# Designing a nanobody against mimivirus N-glycosidase R617

The target is N-glycosidase R617 from Acanthamoeba polyphaga mimivirus: METDKYVFFHGANKNQAGVHIFSQWFPVNFKEYLNGEEFAEYVSAEQYMMAHKALLFGDMFHFKKIMECSKQCKIKYLGRRVRNFNPTIWDKHKFDIVTEGNRLKFSQNPDLMKRLLETGNKTIVEASPSDKIWGIGLTAQQAVNIPENKWPGKNLLGKVLMKIREENQQ

The starting nanobody, numbered sequentially rather than by an antibody scheme: EVKLVESGGGLVQPGGSLRLSCAASGFTLADYSLGWYRQTPGKQRDLVADINADDISNYGDSVKGRFTISRDNTKNTVYLQMNSLKPEDTAVYYCAALQYPIVLELYWGQGTQVTVSS

Structure prediction before any mutation:
Amino acid sequence: METDKYVFFHGANKNQAGVHIFSQWFPVNFKEYLNGEEFAEYVSAEQYMMAHKALLFGDMFHFKKIMECSKQCKIKYLGRRVRNFNPTIWDKHKFDIVTEGNRLKFSQNPDLMKRLLETGNKTIVEASPSDKIWGIGLTAQQAVNIPENKWPGKNLLGKVLMKIREENQQ
Amino acid sequence: EVKLVESGGGLVQPGGSLRLSCAASGFTLADYSLGWYRQTPGKQRDLVADINADDISNYGDSVKGRFTISRDNTKNTVYLQMNSLKPEDTAVYYCAALQYPIVLELYWGQGTQVTVSS
Repeated sequence: METDKYVFFHGANKNQAGVHIFSQWFPVNFKEYLNGEEFAEYVSAEQYMMAHKALLFGDMFHFKKIMECSKQCKIKYLGRRVRNFNPTIWDKHKFDIVTEGNRLKFSQNPDLMKRLLETGNKTIVEASPSDKIWGIGLTAQQAVNIPENKWPGKNLLGKVLMKIREENQQ
Repeated sequence: EVKLVESGGGLVQPGGSLRLSCAASGFTLADYSLGWYRQTPGKQRDLVADINADDISNYGDSVKGRFTISRDNTKNTVYLQMNSLKPEDTAVYYCAALQYPIVLELYWGQGTQVTVSS
């Protein structure tokens, strides 16, 4: 759903506006380099996020399992099993991790970057009724009837996407 | 120069034991997560064991109860004690050191061959 002010998205399934590409679960390949050498290739922004969560907590076992997997629900499951998880440390780093993963995703896929820039200055919103951290905790239909300051979720993924959009507007 | 150097591999009979060592130079292991991986020809490296900077260890299912990872920060060295060795443990064993989140640093050693054969 797109209004004059908002671009609402939820899930990776195709929709009329092509906003399914903003989902962490959207299938897309992108590479990460360390010291000029390919470190890893990812199949989604979700895999990047979960892989870097494992790296953040020194869990090389789950890092490897996450990198061997291409199914997004299993990748999410493996991320929940990352050992020695500390929510205070994760909360400190999660925004920057998800930002870098999406930066790689969009910078390496010009068609996706074009669609992101086409959102102009609209507020990008993950309308997930079940996610109050990365989404707003509401469906798009619920959100349009409520003032933005009353939305229960932080919309961190929308903020990541708008940050990347701003970095690439000229 | 940053280096990881494995040693202690070799030929051993089934049921035998080996102790692998991985010595670090050019950096201090104390703040790193350390791991042992193994690779057979034509396959990707499999995680055998890891130990984080707080000395919490994890093991692959096939080695749990037989292998022990440990570190000695005074010798800047990580160890893998391998007991009750089986022919399927035959592989090249690599050590790795990982530091995150300030800078992603991942270092690998050159590998040491372990062969378990009658």

All structures and binding effects here are model predictions, and experiments might show something different.

## The binding loops

Round 1. Is the interaction with the target likely to be reinforced by N to S at position 52, in the binder's CDR2?

Result: No, it is likely undermined, so the starting design remains the incumbent, the best so far. Neither version can be placed reliably on the target, leaving no contacts to explain the loss.

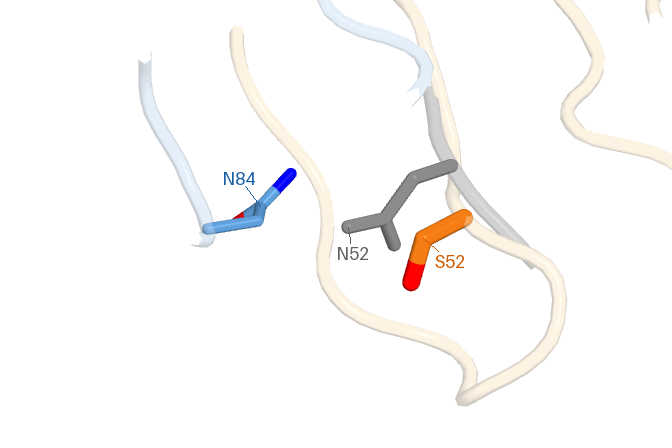
N to S at position 52 near target N84, with the old side chain gray, the new one orange and the target blue. Each close-up shows one of several predicted models, with close polar atoms joined by dashes; the description keeps to bonds found in a majority of the models.

Round 2. What is L to G at position 98, in CDR3, likely to do to binding?

Result: Likely diminish it. Glycine removes a hydrophobic side chain and makes the loop more flexible. Either could hurt, but the binding geometry is still uncertain.

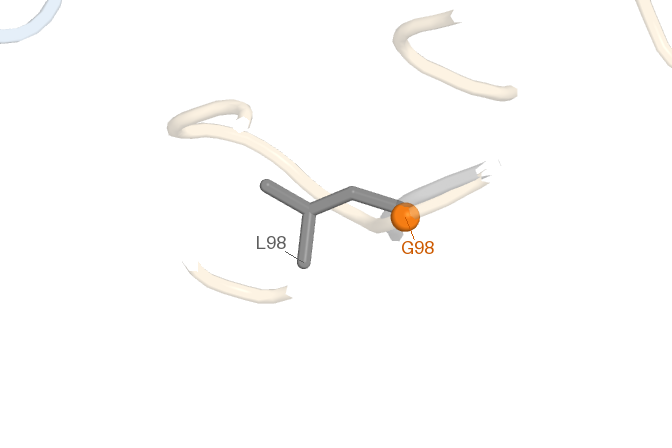
L to G at position 98, with the old binder overlaid on the new pose and no target residue close enough to draw.

Round 3. Would you expect A to S at position 30 and S to A at position 33, in CDR1, plus I to N at position 56, in CDR2, to loosen the binder's hold?

Result: No, the predicted hold tightens slightly, and all three mutations enter the incumbent. A credible binding arrangement now emerges. Binder A33 rests against target G58, where the lack of a side chain lets a methyl group approach closely, and the amide of binder N56 hydrogen-bonds to target N84. Binder S30 makes no lasting contact. This round alone cannot say which mutation helps.

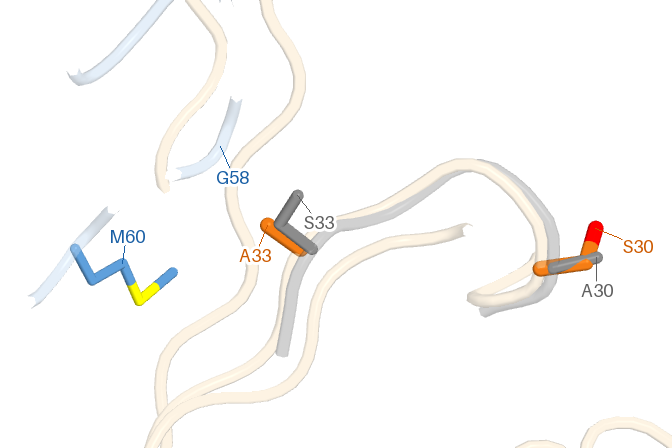
S to A at position 33 and A to S at position 30, with target G58 and M60.

## CDR1, CDR3 and the target surface around L55 and M60

Round 4. Does combining L to F at position 34, in CDR1, with A to I at position 97 and L to M at position 98, in CDR3, compromise recognition of the target?

Result: Yes, predicted recognition is severely compromised. In the incumbent, binder L34 and A97 only graze target M60, while binder L98 lies against target L55 and M60. The mutant has no dependable placement. Extra bulk at 34 and 97 may disturb the loops' footing, though the change at 98 could also contribute.

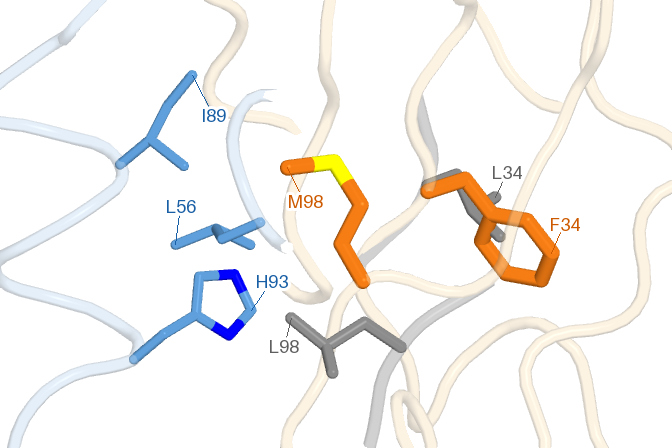
L to M at position 98 and L to F at position 34, with target L56, I89 and H93 and the old binder overlaid on the new pose.

Round 5. Is the interaction likely to be reinforced by L to I at position 34, L to M at position 98 and L to N at position 104?

Result: No, it is likely undermined. The incumbent's L104, in CDR3, sits on a hydrophobic patch formed by target L34, F39 and L55. Polar asparagine is plausibly a poor match there, but the mutant's position is uncertain and the mutations cannot be judged separately.

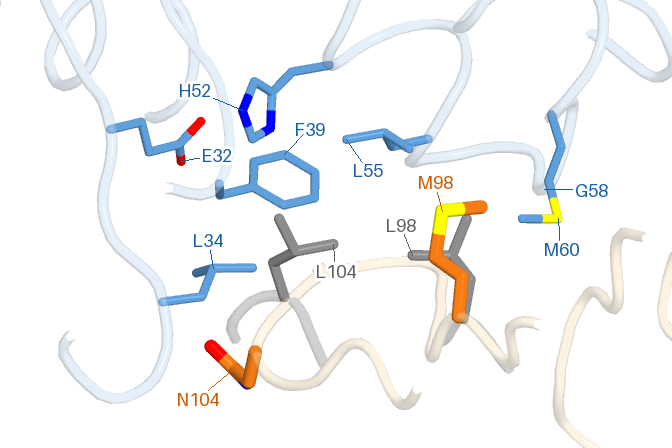
L to M at position 98 and L to N at position 104, with target residues including L34, F39, L55 and M60.

Round 6. What are G to D at position 35, in CDR1, and Y to K at position 100 and L to Y at position 106, in CDR3, likely to do to binding?

Result: Likely diminish it. Beforehand, binder G35 brushes target M60, binder L106 leans on target F39, and binder Y100 covers target H52, L55 and L56 while hydrogen-bonding to that histidine. Afterward, no clear arrangement remains. Placing charges against this largely nonpolar surface is one possible cause.

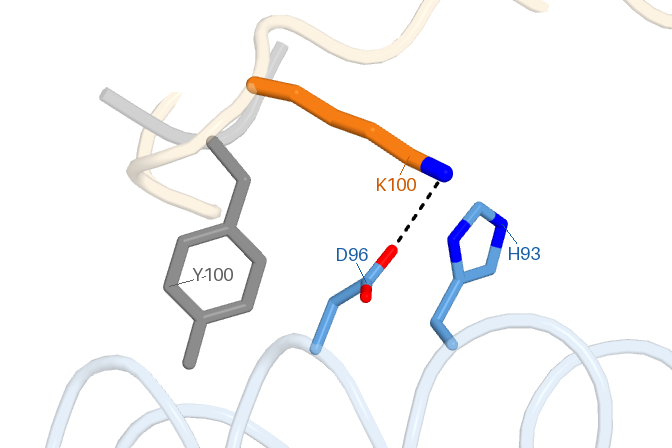
Y to K at position 100, with target H93 and D96 and the old binder overlaid on the new pose.

Round 7. Would you expect Y to Q at position 100, on its own, to loosen the hold?

Result: Yes, the modelled hold loosens, and the binder no longer settles convincingly on the target. Glutamine can form hydrogen bonds but lacks tyrosine's broad ring. This suggests that covering target H52, L55 and L56 is an important part of the tyrosine's job.

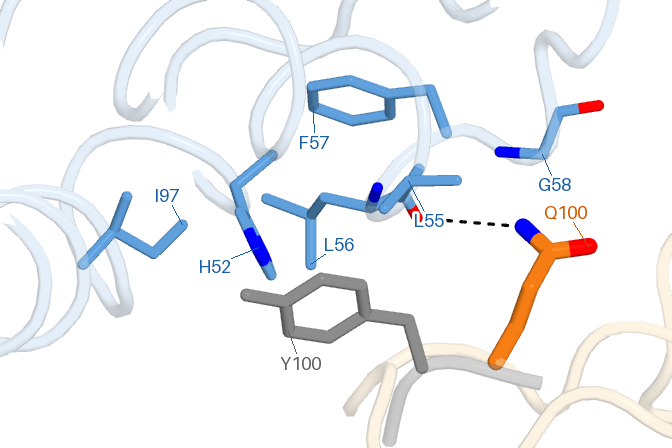
Y to Q at position 100, with target residues including H52, L55 and L56.

## CDR2 and target F61, R83 and N84

Round 8. Does N to I at position 56, restoring the starting residue, compromise recognition?

Result: No, predicted recognition is essentially unaffected, and the incumbent keeps N56. Isoleucine gives up the hydrogen bond and only skims target R83 and N84. Elsewhere, binder Y100 gains contact with target I97 and the backbone of binder P101 hydrogen-bonds to target H93, while binder L104 leaves target F39. The bond to N84 looks dispensable, hinting that the CDR1 mutations mattered in round 3.

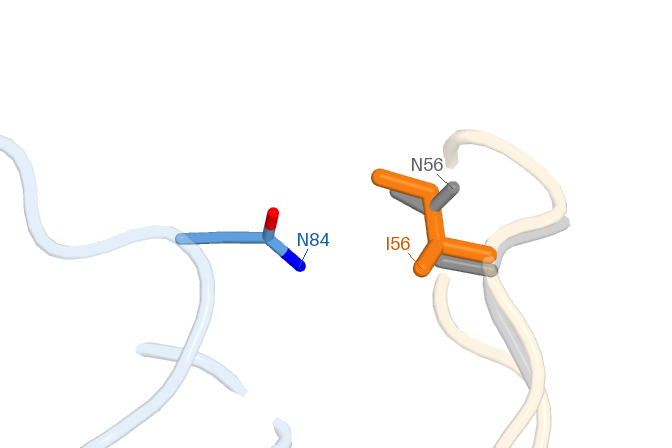
N to I at position 56, with target N84.

Round 9. Is the interaction likely to be reinforced by D to W at position 50 and N to Q at position 56, both in CDR2, with L to N at position 104?

Result: No, it is likely undermined. The incumbent's D50 lies near the like charge of target D59, but it forms a salt bridge with target R83, hydrogen-bonds to the backbone of target F61 and touches target M60. Tryptophan cannot supply that charge pairing, and the mutant has no reliable placement. Still, asparagine at 104 also appeared in round 5, so position 50 cannot take all the blame.

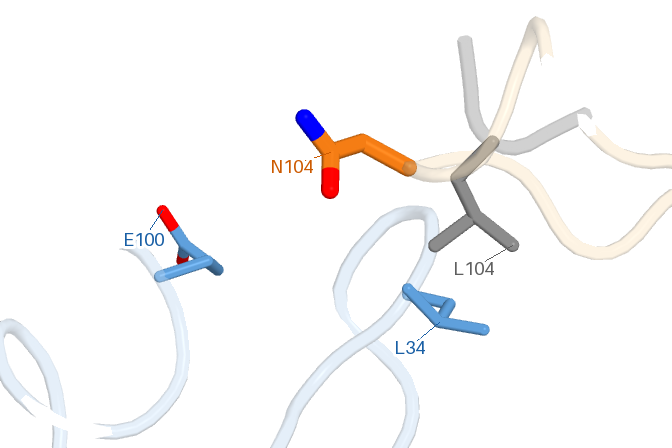
L to N at position 104, with target L34 and E100 and the old binder overlaid on the new pose.

Round 10. What is N to A at position 58, in CDR2, likely to do to binding?

Result: Likely enhance it greatly, and this design becomes the incumbent. The asparagine lay against target R83, whereas the alanine meets target F61. Binder D50 now packs against F61 too, although the salt bridge from binder D46 to target K64 is lost. Removing the polar amide probably lets CDR2 fit more snugly around the aromatic ring.

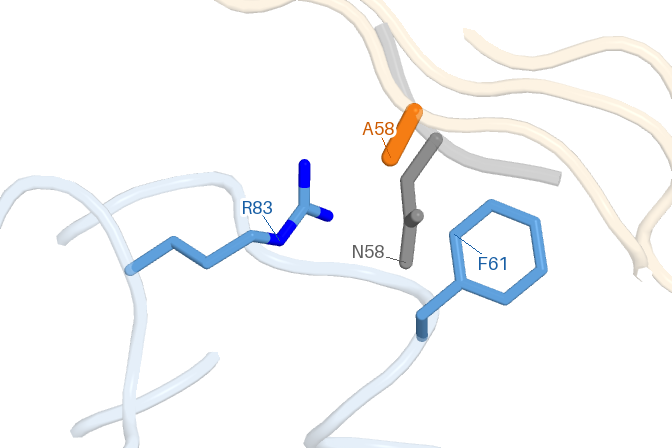
N to A at position 58, with target F61 and R83.

Round 11. Would you expect A to G at position 58 to loosen the hold?

Result: No, the predicted hold is about the same, and alanine stays. Glycine makes only glancing contact with target F61 and R83. The previous gain therefore seems to owe more to removing asparagine than to alanine's own packing.

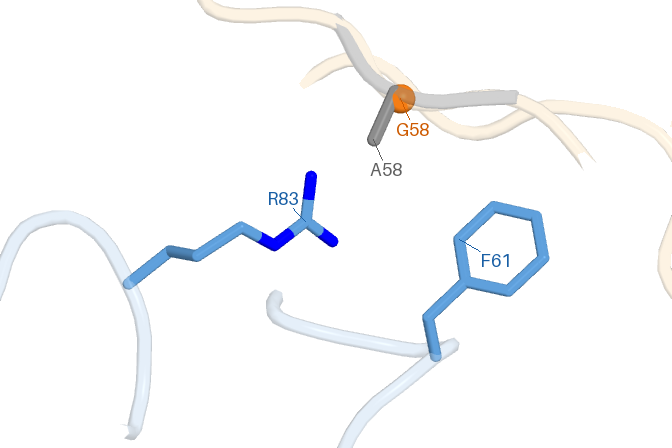
A to G at position 58, with target F61 and R83.

## Target M60 and the surrounding interface

Round 12. Does G to F at position 35 compromise recognition?

Result: No, computed recognition hardly changes, and glycine stays. Phenylalanine presses on target M60, which glycine scarcely reached. Binder A58 also gains contact with target R83, and the backbone of binder P101 bonds to target H93. However, binder A33 and Y37 lose their packing against target G58 and M60 respectively, and binder D50 loses its bond to the backbone of target F61. Gains and losses appear to cancel.

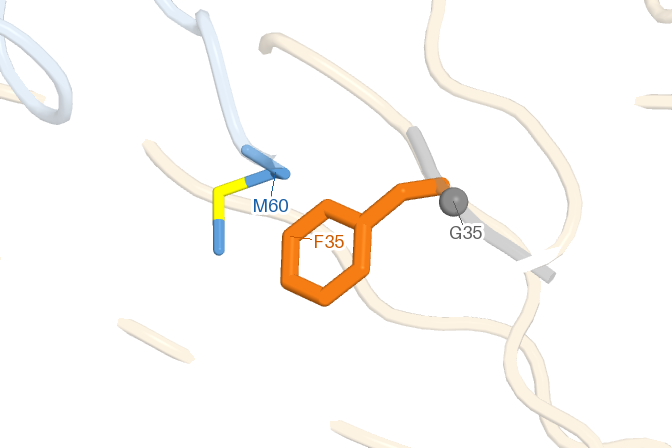
G to F at position 35, with target M60.

Round 13. Is the interaction likely to be reinforced by L to F at position 34, A to M at position 58 and L to W at position 98?

Result: No, it is likely undermined badly. Binder M58 reaches beyond target F61 to H62 and R83. Binder W98 keeps target M60 but trades target L55 for packing and a backbone hydrogen bond at target G58, while binder F34 finds no steady partner.

The whole binder shifts. Its N52 and N56 engage target R83 and its D46 regains target K64, but its A33 and Y37 lose their packing and its D50 loses a hydrogen bond to the backbone of target M60. The larger side chains seem to make new contacts at the expense of the overall fit.

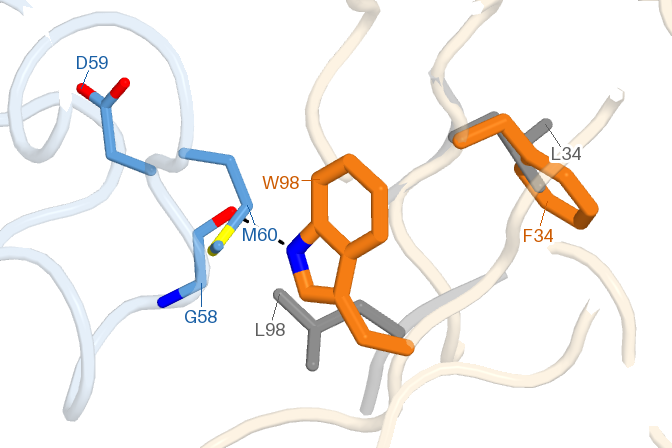
L to W at position 98 and L to F at position 34, with target G58, D59 and M60 and the old binder overlaid on the new pose.

Round 14. What are N to T at position 56, A to G at position 58 and, in CDR3, P to T at position 101 likely to do to binding?

Result: Likely next to nothing, so none is kept. Binder position 56 loses its hydrogen bond to target N84, and position 58 eases away from target F61. Possibly in compensation, the backbone of binder T101 hydrogen-bonds to target H93, which proline only brushed, and binder D46 pairs with target K64 again.

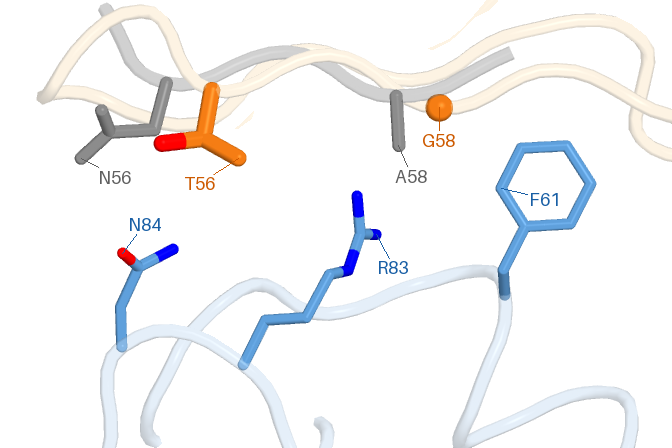
N to T at position 56 and A to G at position 58, with target F61, R83 and N84.

Round 15. Would you expect A to E at position 58, L to H at position 98 and Y to L at position 100 to loosen the hold?

Result: Yes, the predicted hold loosens sharply, and no trustworthy arrangement remains. A charge replaces the methyl beside target F61, a polar ring replaces the leucine on target L55 and M60, and the tyrosine that bonded to target H52 is gone. Any of these could contribute.

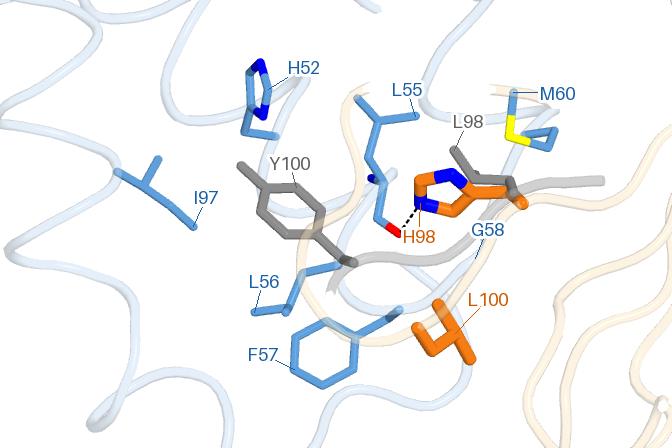
Y to L at position 100 and L to H at position 98, with target residues including H52, L55, L56 and M60.

Round 16. Does G to L at position 35 compromise recognition?

Result: Yes, recognition is predicted to suffer. Leucine packs against target M60 and binder A58 gains target R83, but binder Y37 and D50 both lose their packing on M60, and binder A33 leaves target G58. Size alone cannot explain this, since the larger phenylalanine was tolerated. Branched leucine may fit among these neighbors less well than a flat ring.

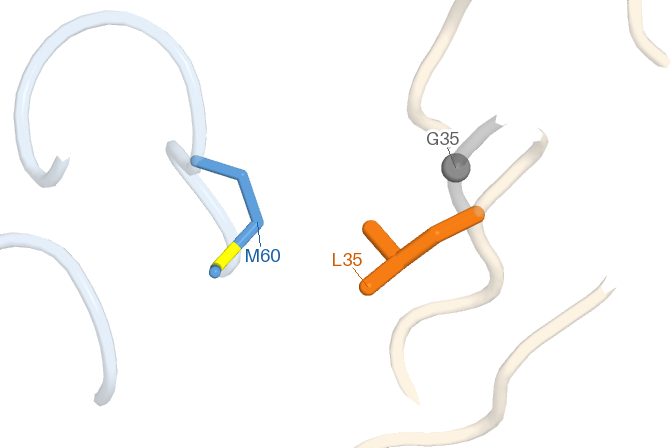
G to L at position 35, with target M60.

Round 17. Is the interaction likely to be reinforced by N to S at position 52 and D to G at position 54, in CDR2, with P to T at position 101?

Result: Yes, it is likely reinforced slightly, and all three mutations are kept. As in round 14, the backbone of binder T101 bonds to target H93 and binder D46 regains target K64. Binder N52 grazed target F57 and N84, whereas serine grazes only N84. Position 54 has no steady contact either way, and binder N56 loses its packing on N84 but keeps the hydrogen bond.

No single mutation earns the credit. Serine at 52 was unfavorable alone in round 1, so its effect may depend on context or be outweighed here.

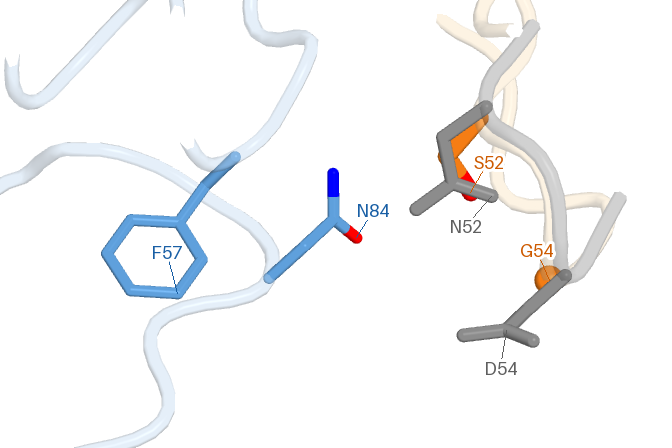
N to S at position 52 and D to G at position 54, with target F57 and N84.

## The whole interface

The best design carries the mutations of rounds 3, 10 and 17, has a confidently modelled interface, and is predicted to bind far better than the start: EVKLVESGGGLVQPGGSLRLSCAASGFTLSDYALGWYRQTPGKQRDLVADISAGDNSAYGDSVKGRFTISRDNTKNTVYLQMNSLKPEDTAVYYCAALQYTIVLELYWGQGTQVTVSS

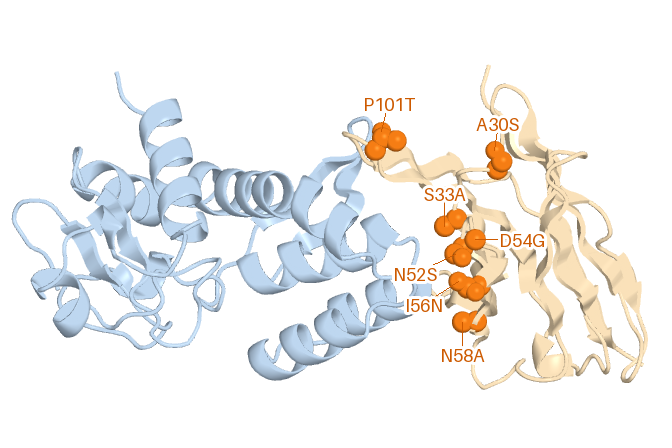
The final complex, with the target pale blue, the binder pale orange and side chains that differ from the start as orange spheres.

The predictions favor a binder that covers this target's exposed hydrophobic side chains. In CDR3, that means leucines at 98, 104 and 106 across target M60, L55 and F39, and a tyrosine at 100 that both packs and hydrogen-bonds at target H52. The binder's framework helps, with Y37 on target M60 and L47 on target M60 and F61.

They also favor a very small residue, alanine or glycine, at binder position 58 beside target F61, the clearest gain from a single mutation. Alanine at 33 fits against target G58, and aspartate at 50 links target R83 with the backbone of target M60 and F61, though neither position is tested alone. The polar contacts of binder D46, N56 and T101 appear less essential.

The predictions discourage replacing the hydrophobic CDR3 contacts with polar or charged side chains, and enlarging several residues together around binder positions 34, 58, 97 and 98. Filling position 35 brings no predicted benefit with either residue tried alone, apparently because the new contact displaces others that the binder already makes.